# Fitting a nanobody to proteasome assembly chaperone 4

The binder covered a helical surface of Daphnia proteasome assembly chaperone 4, where leucine, methionine and phenylalanine side chains lay among arginines and glutamates. The binder was a 117-residue nanobody that reached this surface with all three complementarity-determining regions (CDRs).

Target sequence: MSPIGIHQFSGKVLDKNVCFQALKLTDQLLLWIGMESDPSFKDFAVAMSTPYEKSPTTVKMLGDPSSLTSSTLASRLSKRCKKPVFVSFNISETNQELFTKIEERLLEEIMISPELF

Starting nanobody: QVQLVESGGGLVQSGDSLRLSCTASGRGQLFLRRGWYRQAPGKRRELVADISFLGFTNYADSVKGRFTISRDNTKDTVYLQMNSLKPEDTAVYYCNARGLRGSDDYWGKGTQVTVSS

The predicted pose of the binder on its target:
Amino acid sequence: MSPIGIHQFSGKVLDKNVCFQALKLTDQLLLWIGMESDPSFKDFAVAMSTPYEKSPTTVKMLGDPSSLTSSTLASRLSKRCKKPVFVSFNISETNQELFTKIEERLLEEIMISPELF
Amino acid sequence: QVQLVESGGGLVQSGDSLRLSCTASGRGQLFLRRGWYRQAPGKRRELVADISFLGFTNYADSVKGRFTISRDNTKDTVYLQMNSLKPEDTAVYYCNARGLRGSDDYWGKGTQVTVSS
Repeated sequence: MSPIGIHQFSGKVLDKNVCFQALKLTDQLLLWIGMESDPSFKDFAVAMSTPYEKSPTTVKMLGDPSSLTSSTLASRLSKRCKKPVFVSFNISETNQELFTKIEERLLEEIMISPELF
Repeated sequence: QVQLVESGGGLVQSGDSLRLSCTASGRGQLFLRRGWYRQAPGKRRELVADISFLGFTNYADSVKGRFTISRDNTKDTVYLQMNSLKPEDTAVYYCNARGLRGSDDYWGKGTQVTVSS
């Protein structure tokens, strides 16, 4: 039995096919979000909650320092999931409407199949 | 069965502040997104602000910098802090909650906000 679970899913979001890959580790989650046409790994952040802070501690590990999407999503997921979360968000030129729909697709999957995360 | 109950509306003068509250009652339903819409007489209902399960927010351009949406997870309550109110903000404000795929949105009955000159 492997301690690593892999869950791939996708959704059409504002006429884009957005792909999600979730790696469930023993007590951690890694989430890659990108386009099928661009399977790059260009942005990466990690967040973990501590008992001393209301917001998780985050570290941007790769990517444009001015891009906060991976860091923010990791922080918010880590707070809700109560475990370390790594996020690689690789969709360029995301606007508010597109991100909102991407997040909703992700949340729906988490809420329907929580055991896979 | 979920009911959304708004409170905090009223008559105020231009420049005043109001805080609207929206409490969800019923089973501990999870929502993808909670928000506030408004409708002035003769106009379409428009988004004012919303907040996702993870805390990501969106605001209409007309209220950015003046309104703040927030949530209290322990009370199933979403707040709209409305500062620097203008006569143009006069409307009925409706609370909204977006459920999982396959379910309709939930709406409150609305609360009147009137801003006089």

Numbering runs sequentially along each chain, not by an antibody scheme. All structures and binding outcomes here were computed, not measured. Each design was built on and compared with the baseline, the best design so far. Edited positions always belong to the binder.

## 1. R98I

R98I was predicted to impair binding severely. Arg98 in CDR3 had formed a salt bridge with target Glu104, although it also lay near the like-charged target Lys101. With isoleucine, no reliable binding mode emerged, suggesting that the salt bridge was worth more than any repulsion cost.

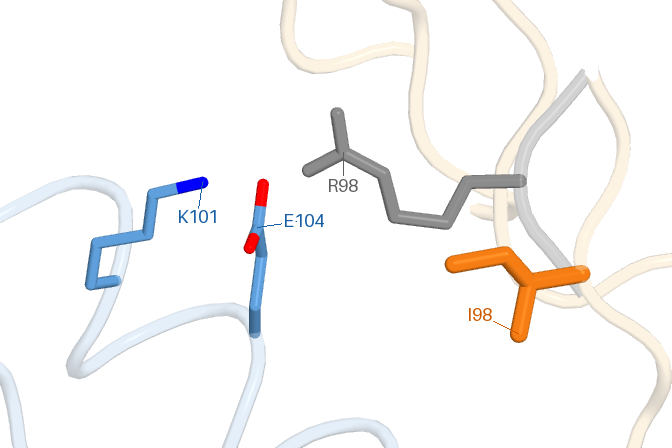
R98I near Lys101 and Glu104, with the old side chain gray, the new one orange and target residues blue. The close-ups each come from a single predicted structure, whose polar contacts are dashed; the text goes by what most predictions agree on, which may be fewer bonds.

## 2. L30D/F31W/G55A

Predicted affinity decreased sharply with L30D/F31W/G55A. In CDR1, Leu30 had rested against target Met111 and Phe31 had grazed it, while the backbone of CDR2 Gly55 had hydrogen-bonded to target Arg76. The variant could not be placed confidently, and the effects of added charge and bulk could not be separated.

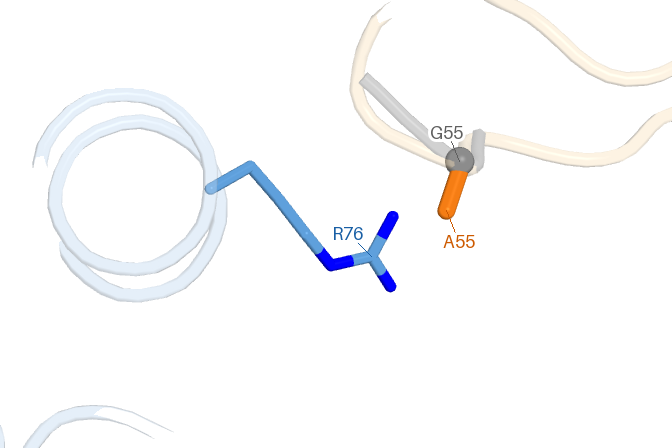
G55A beside target Arg76, overlaid on the baseline pose.

## 3. L32A/S52T/Y59F

L32A/S52T/Y59F was computed to be strongly unfavorable. Leu32 had packed against target Leu107, Glu108 and Met111, Ser52 had hydrogen-bonded to target Glu103, and Tyr59 had only brushed target Gln96. No dependable complex was modelled. Alanine may have left a cavity, or threonine's extra methyl may have crowded the hydrogen bond.

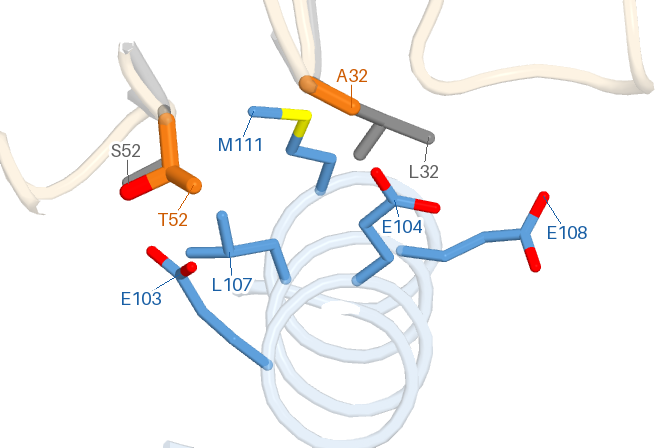
L32A and S52T with target Glu103, Leu107 and Met111, overlaid on the baseline pose.

## 4. R33H

R33H was expected to reduce affinity greatly. Arg33 in CDR1 had lain against target Thr100 and formed salt bridges with both Glu103 and Glu104. Histidine, shorter and mostly uncharged, probably could not serve this acidic pair, and the binder's placement became uncertain.

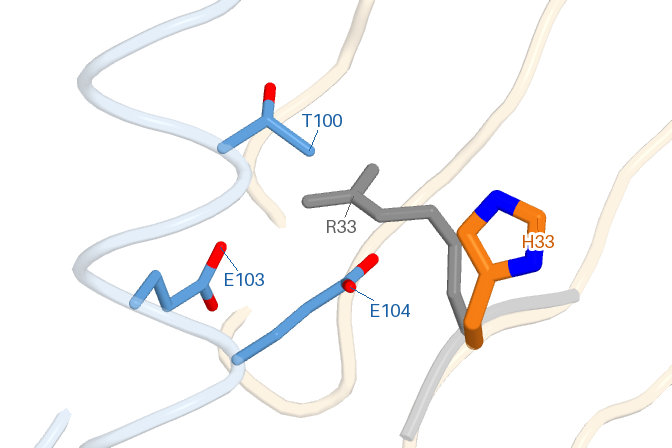
R33H with target Thr100, Glu103 and Glu104, overlaid on the baseline pose.

## 5. L100S

L100S was predicted to destabilize the complex substantially. Leu100 in CDR3 had covered target Glu108 and Met111. Serine gave no trustworthy pose, plausibly because a small polar side chain offers methionine little hydrophobic surface.

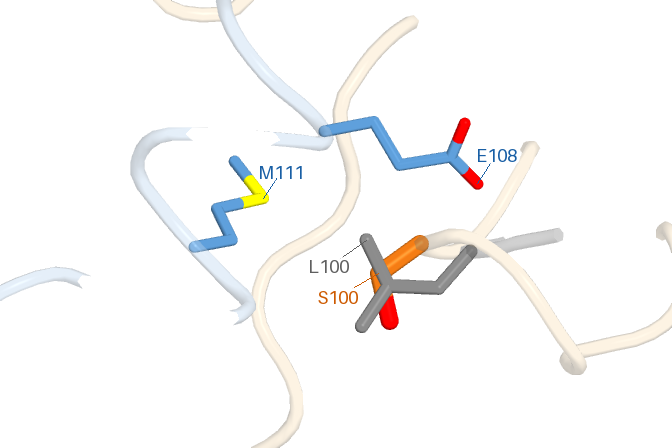
L100S with target Glu108 and Met111, overlaid on the baseline pose.

## 6. F31I/L32Y/G55S

With F31I/L32Y/G55S, predicted affinity fell steeply. The edits touched Phe31's marginal contact with target Met111, Leu32's packing around target Leu107 and Gly55's backbone bond to target Arg76. No convincing arrangement was found. Tyrosine may have been too large for position 32, but it was not tested alone.

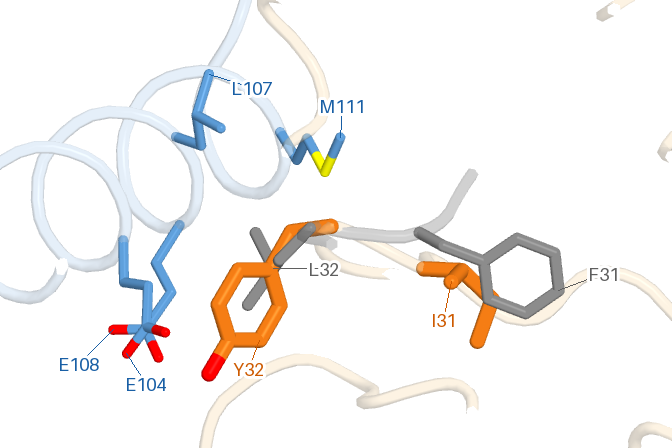
L32Y and F31I near target Glu104, Leu107, Glu108 and Met111.

## 7. L30N

L30N was predicted to improve binding and became the baseline. Asn30 packed against target Met111, as Leu30 had, so the contacts did not explain the gain. Position 30 evidently could accept a neutral polar side chain.

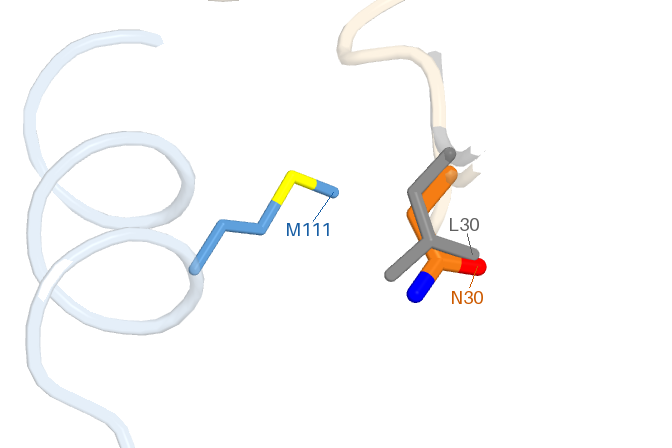
L30N beside target Met111.

## 8. L32I/F53A/G55D

Predicted affinity increased with L32I/F53A/G55D, and all three edits were carried forward. Ile32 kept target Leu107 and Glu108 but traded Met111 for Glu104. Ala53 retained only target Leu107, giving up Phe53's packing on Arg80 and Met111 and its backbone hydrogen bond to Arg80. Asp55 preserved the backbone bond to target Arg76, while binder Arg101 lost its packing and salt bridge with target Glu108.

A negative charge near the target's arginines may have helped, although Asp55 formed no salt bridge. No single edit could be credited.

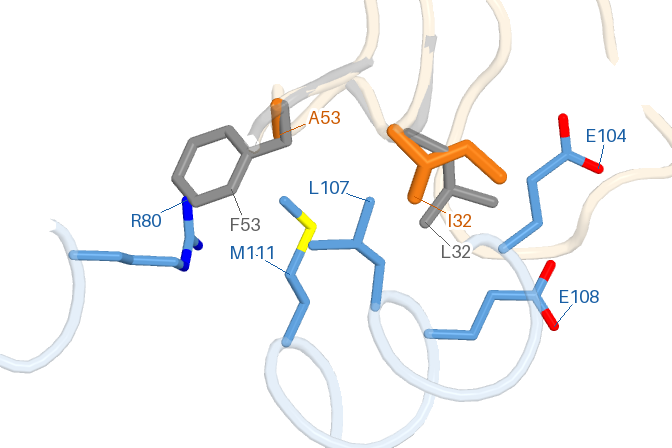
L32I and F53A with target Arg80, Glu104, Leu107, Glu108 and Met111.

## 9. L100P

L100P was expected to enhance affinity and joined the baseline. Leu100 had by then contacted only target Met111, whereas Pro100 reached Ile112 as well. Binder Asn30 regained contact with Met111, and the backbone of binder Thr57 gained a hydrogen bond to target Gln96. Unlike serine, proline kept the position nonpolar, and its ring may also have steadied CDR3.

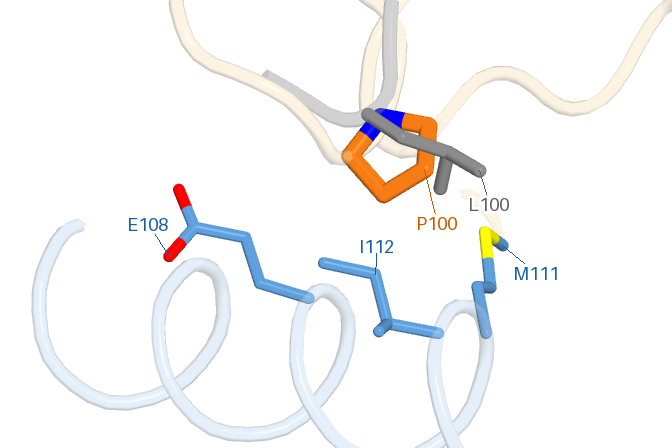
L100P with target Glu108, Met111 and Ile112.

## 10. I32T/S52T/L54Q

I32T/S52T/L54Q was computed to be highly unfavorable, leaving no well-defined complex. Ile32 had spanned target Glu104, Leu107, Glu108 and Met111, and Ser52 had bonded to target Glu103. Leu54 had nestled among target Arg76, Leu77, Arg80 and Leu107. Making two packing residues polar was a plausible cause, although S52T could also have contributed.

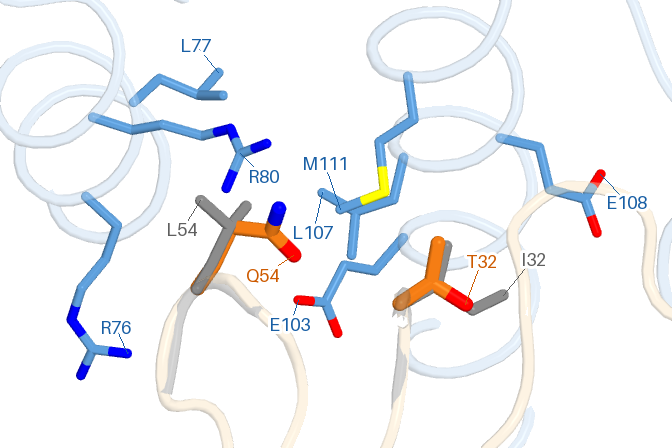
L54Q and I32T with target Leu77, Arg80, Leu107 and Met111, overlaid on the baseline pose.

## 11. L54Y

L54Y was predicted to weaken the complex drastically. Leu54 had combined a backbone hydrogen bond to target Arg76 with packing between the target's leucines and arginine stems. Tyrosine yielded no reliable pose, suggesting that this recess suited a compact aliphatic group better than a long, polar-tipped ring.

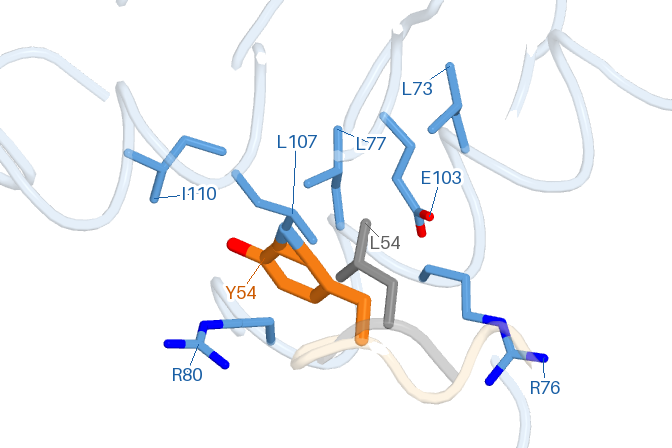
L54Y among target Leu73, Arg76, Leu77, Arg80 and Leu107.

## 12. D55E/F56V/R98Y

D55E/F56V/R98Y brought a large decrease in predicted affinity. Glu55 kept the backbone bond to target Arg76. Val56 still touched target Arg76, Phe99 and Glu103 but fell short of Thr72 and Leu73, which Phe56 had covered. Tyr98 replaced the salt bridge to target Glu104 with a hydrogen bond.

Binder Thr57 lost its bond to target Gln96, while binder Leu54 and Arg101 gained contacts with target Glu103 and Glu108, respectively. The lost aromatic coverage and charge pairing probably outweighed these gains.

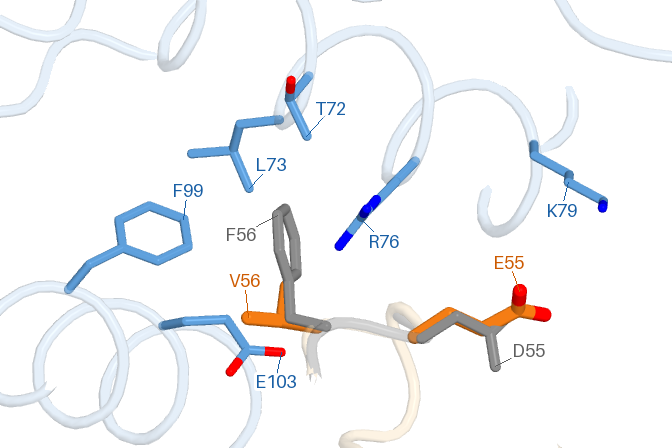
F56V and D55E with target Thr72, Leu73, Arg76, Phe99 and Glu103.

## 13. N58I

N58I left predicted affinity essentially unchanged and was not kept. Asn58 in CDR2 had hydrogen-bonded to target Gln96 and Thr100. Ile58 packed against both instead, and binder Arg33 added packing on target Glu104. Nonpolar contact apparently compensated for the lost hydrogen bonds.

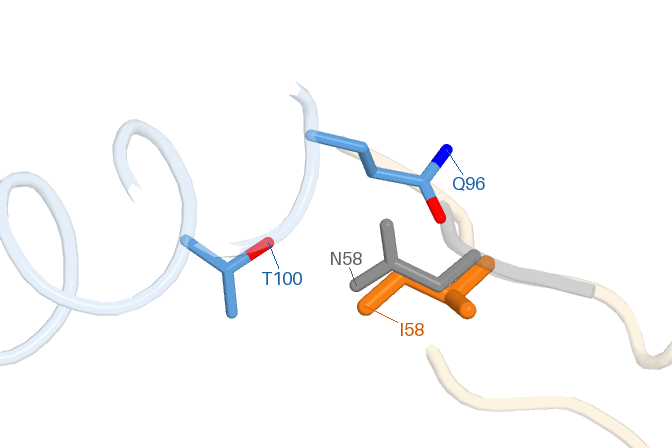
N58I with target Gln96 and Thr100.

## 14. I32P

I32P was predicted to impair binding. Pro32 retained target Leu107 and Met111 but lost Glu104 and Glu108, and binder Pro100 slipped off Met111. Binder Leu54 and Arg101 gained packing on target Glu103 and Glu108, respectively, but Arg101 also approached the like-charged target Arg105. Proline probably filled this site less well than isoleucine.

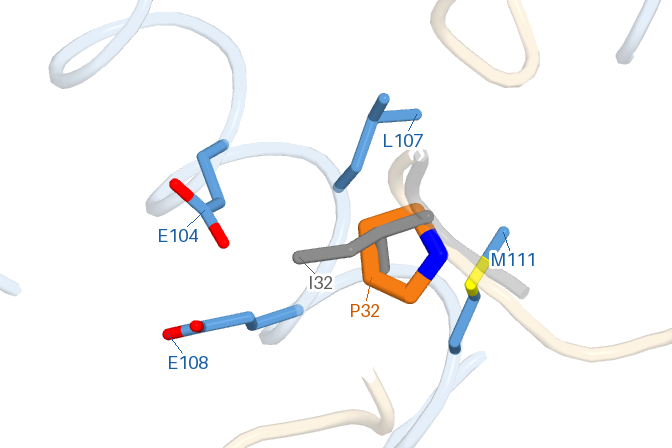
I32P with target Glu104, Leu107, Glu108 and Met111.

## 15. S52G

S52G was expected to reduce affinity. Without serine's hydroxyl, position 52 lost its hydrogen bond to target Glu103 and scarcely reached it. Binder Leu54 picked up packing and a backbone bond with that glutamate, apparently too little to compensate.

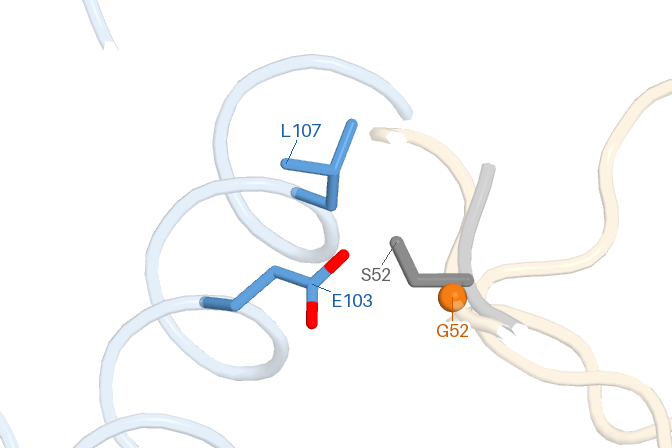
S52G near target Glu103 and Leu107.

## 16. S52T/L54H/R98K

S52T/L54H/R98K was predicted to destabilize the complex greatly, and no credible pose remained. The edits altered Ser52's bond to target Glu103, Leu54's packing against target Leu77 and Leu107, and Arg98's salt bridge to target Glu104. Threonine and lysine preserved a hydroxyl and a charge, making histidine the likeliest culprit, although every design containing S52T had fared poorly.

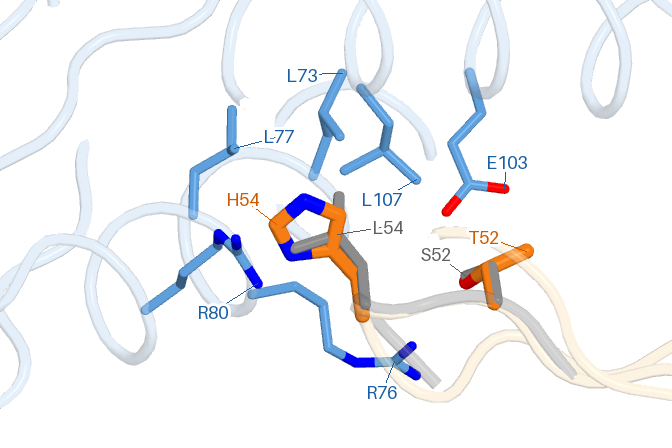
L54H and S52T with target Arg76, Leu77, Glu103 and Leu107, overlaid on the baseline pose.

## 17. A53S/F56M/R101D

Predicted affinity dropped sharply with A53S/F56M/R101D. Ser53 exchanged alanine's packing on target Leu107 for a hydrogen bond to target Arg80, and Met56 touched the same residues as Phe56. Arg101 had skimmed target Ile112, whereas Asp101 made no stable contact. Binder Thr57 lost its bond to target Gln96, and binder Pro100 lost target Ile112. Weaker packing or added negative charge near the acidic helix may have been responsible.

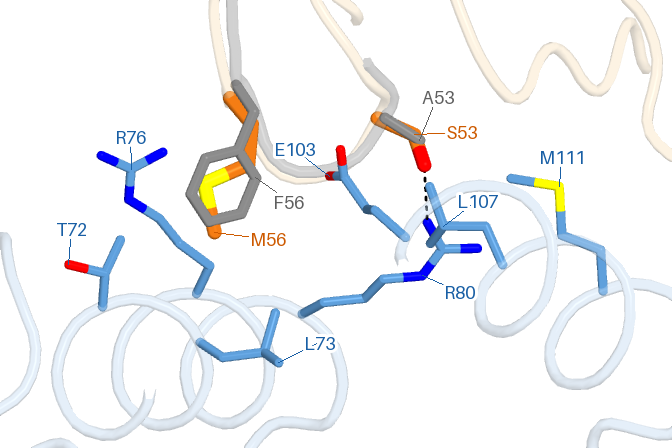
F56M and A53S with target Leu73, Arg76, Arg80, Glu103 and Leu107.

## What the target favors

The best design was design 9, carrying L30N/L32I/F53A/G55D/L100P. Its interface was modelled with confidence, and its predicted affinity was far above that of the starting nanobody.

Final sequence: QVQLVESGGGLVQSGDSLRLSCTASGRGQNFIRRGWYRQAPGKRRELVADISALDFTNYADSVKGRFTISRDNTKDTVYLQMNSLKPEDTAVYYCNARGPRGSDDYWGKGTQVTVSS

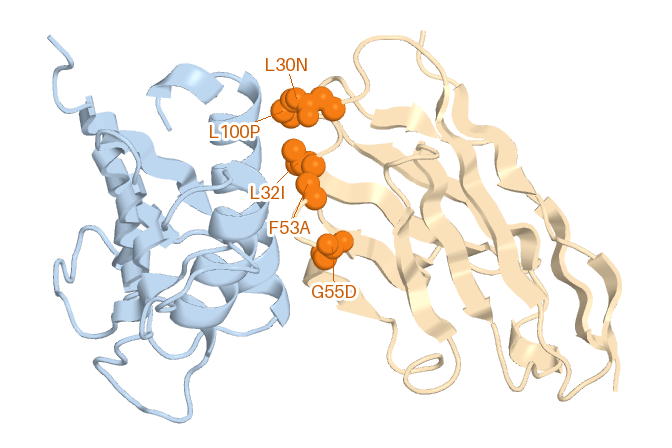
The final complex, with the target pale blue, the binder pale orange and side chains that differ from the start as orange spheres.

The predictions favored hydrogen-bond donors and positive charge facing the target's glutamates: binder Arg33 against Glu103 and Glu104, Arg98 against Glu104, and Ser52 against Glu103. Around these, they favored well-fitted nonpolar side chains, with binder Leu54 between target Leu77 and Leu107, Ile32 over Leu107 and Met111, and Pro100 on Met111 and Ile112. Phe56 covered target Leu73 and Phe99, although it was never replaced alone.

Elsewhere the models allowed more freedom. Binder position 30 preferred asparagine to leucine, position 58 accepted asparagine or isoleucine, and Ala53 and Asp55 were favorable in combination with Ile32. The predictions argued against removing either salt-bridging arginine or the Ser52 hydroxyl, and against placing a polar ring at 54, proline at 32 or serine at 100.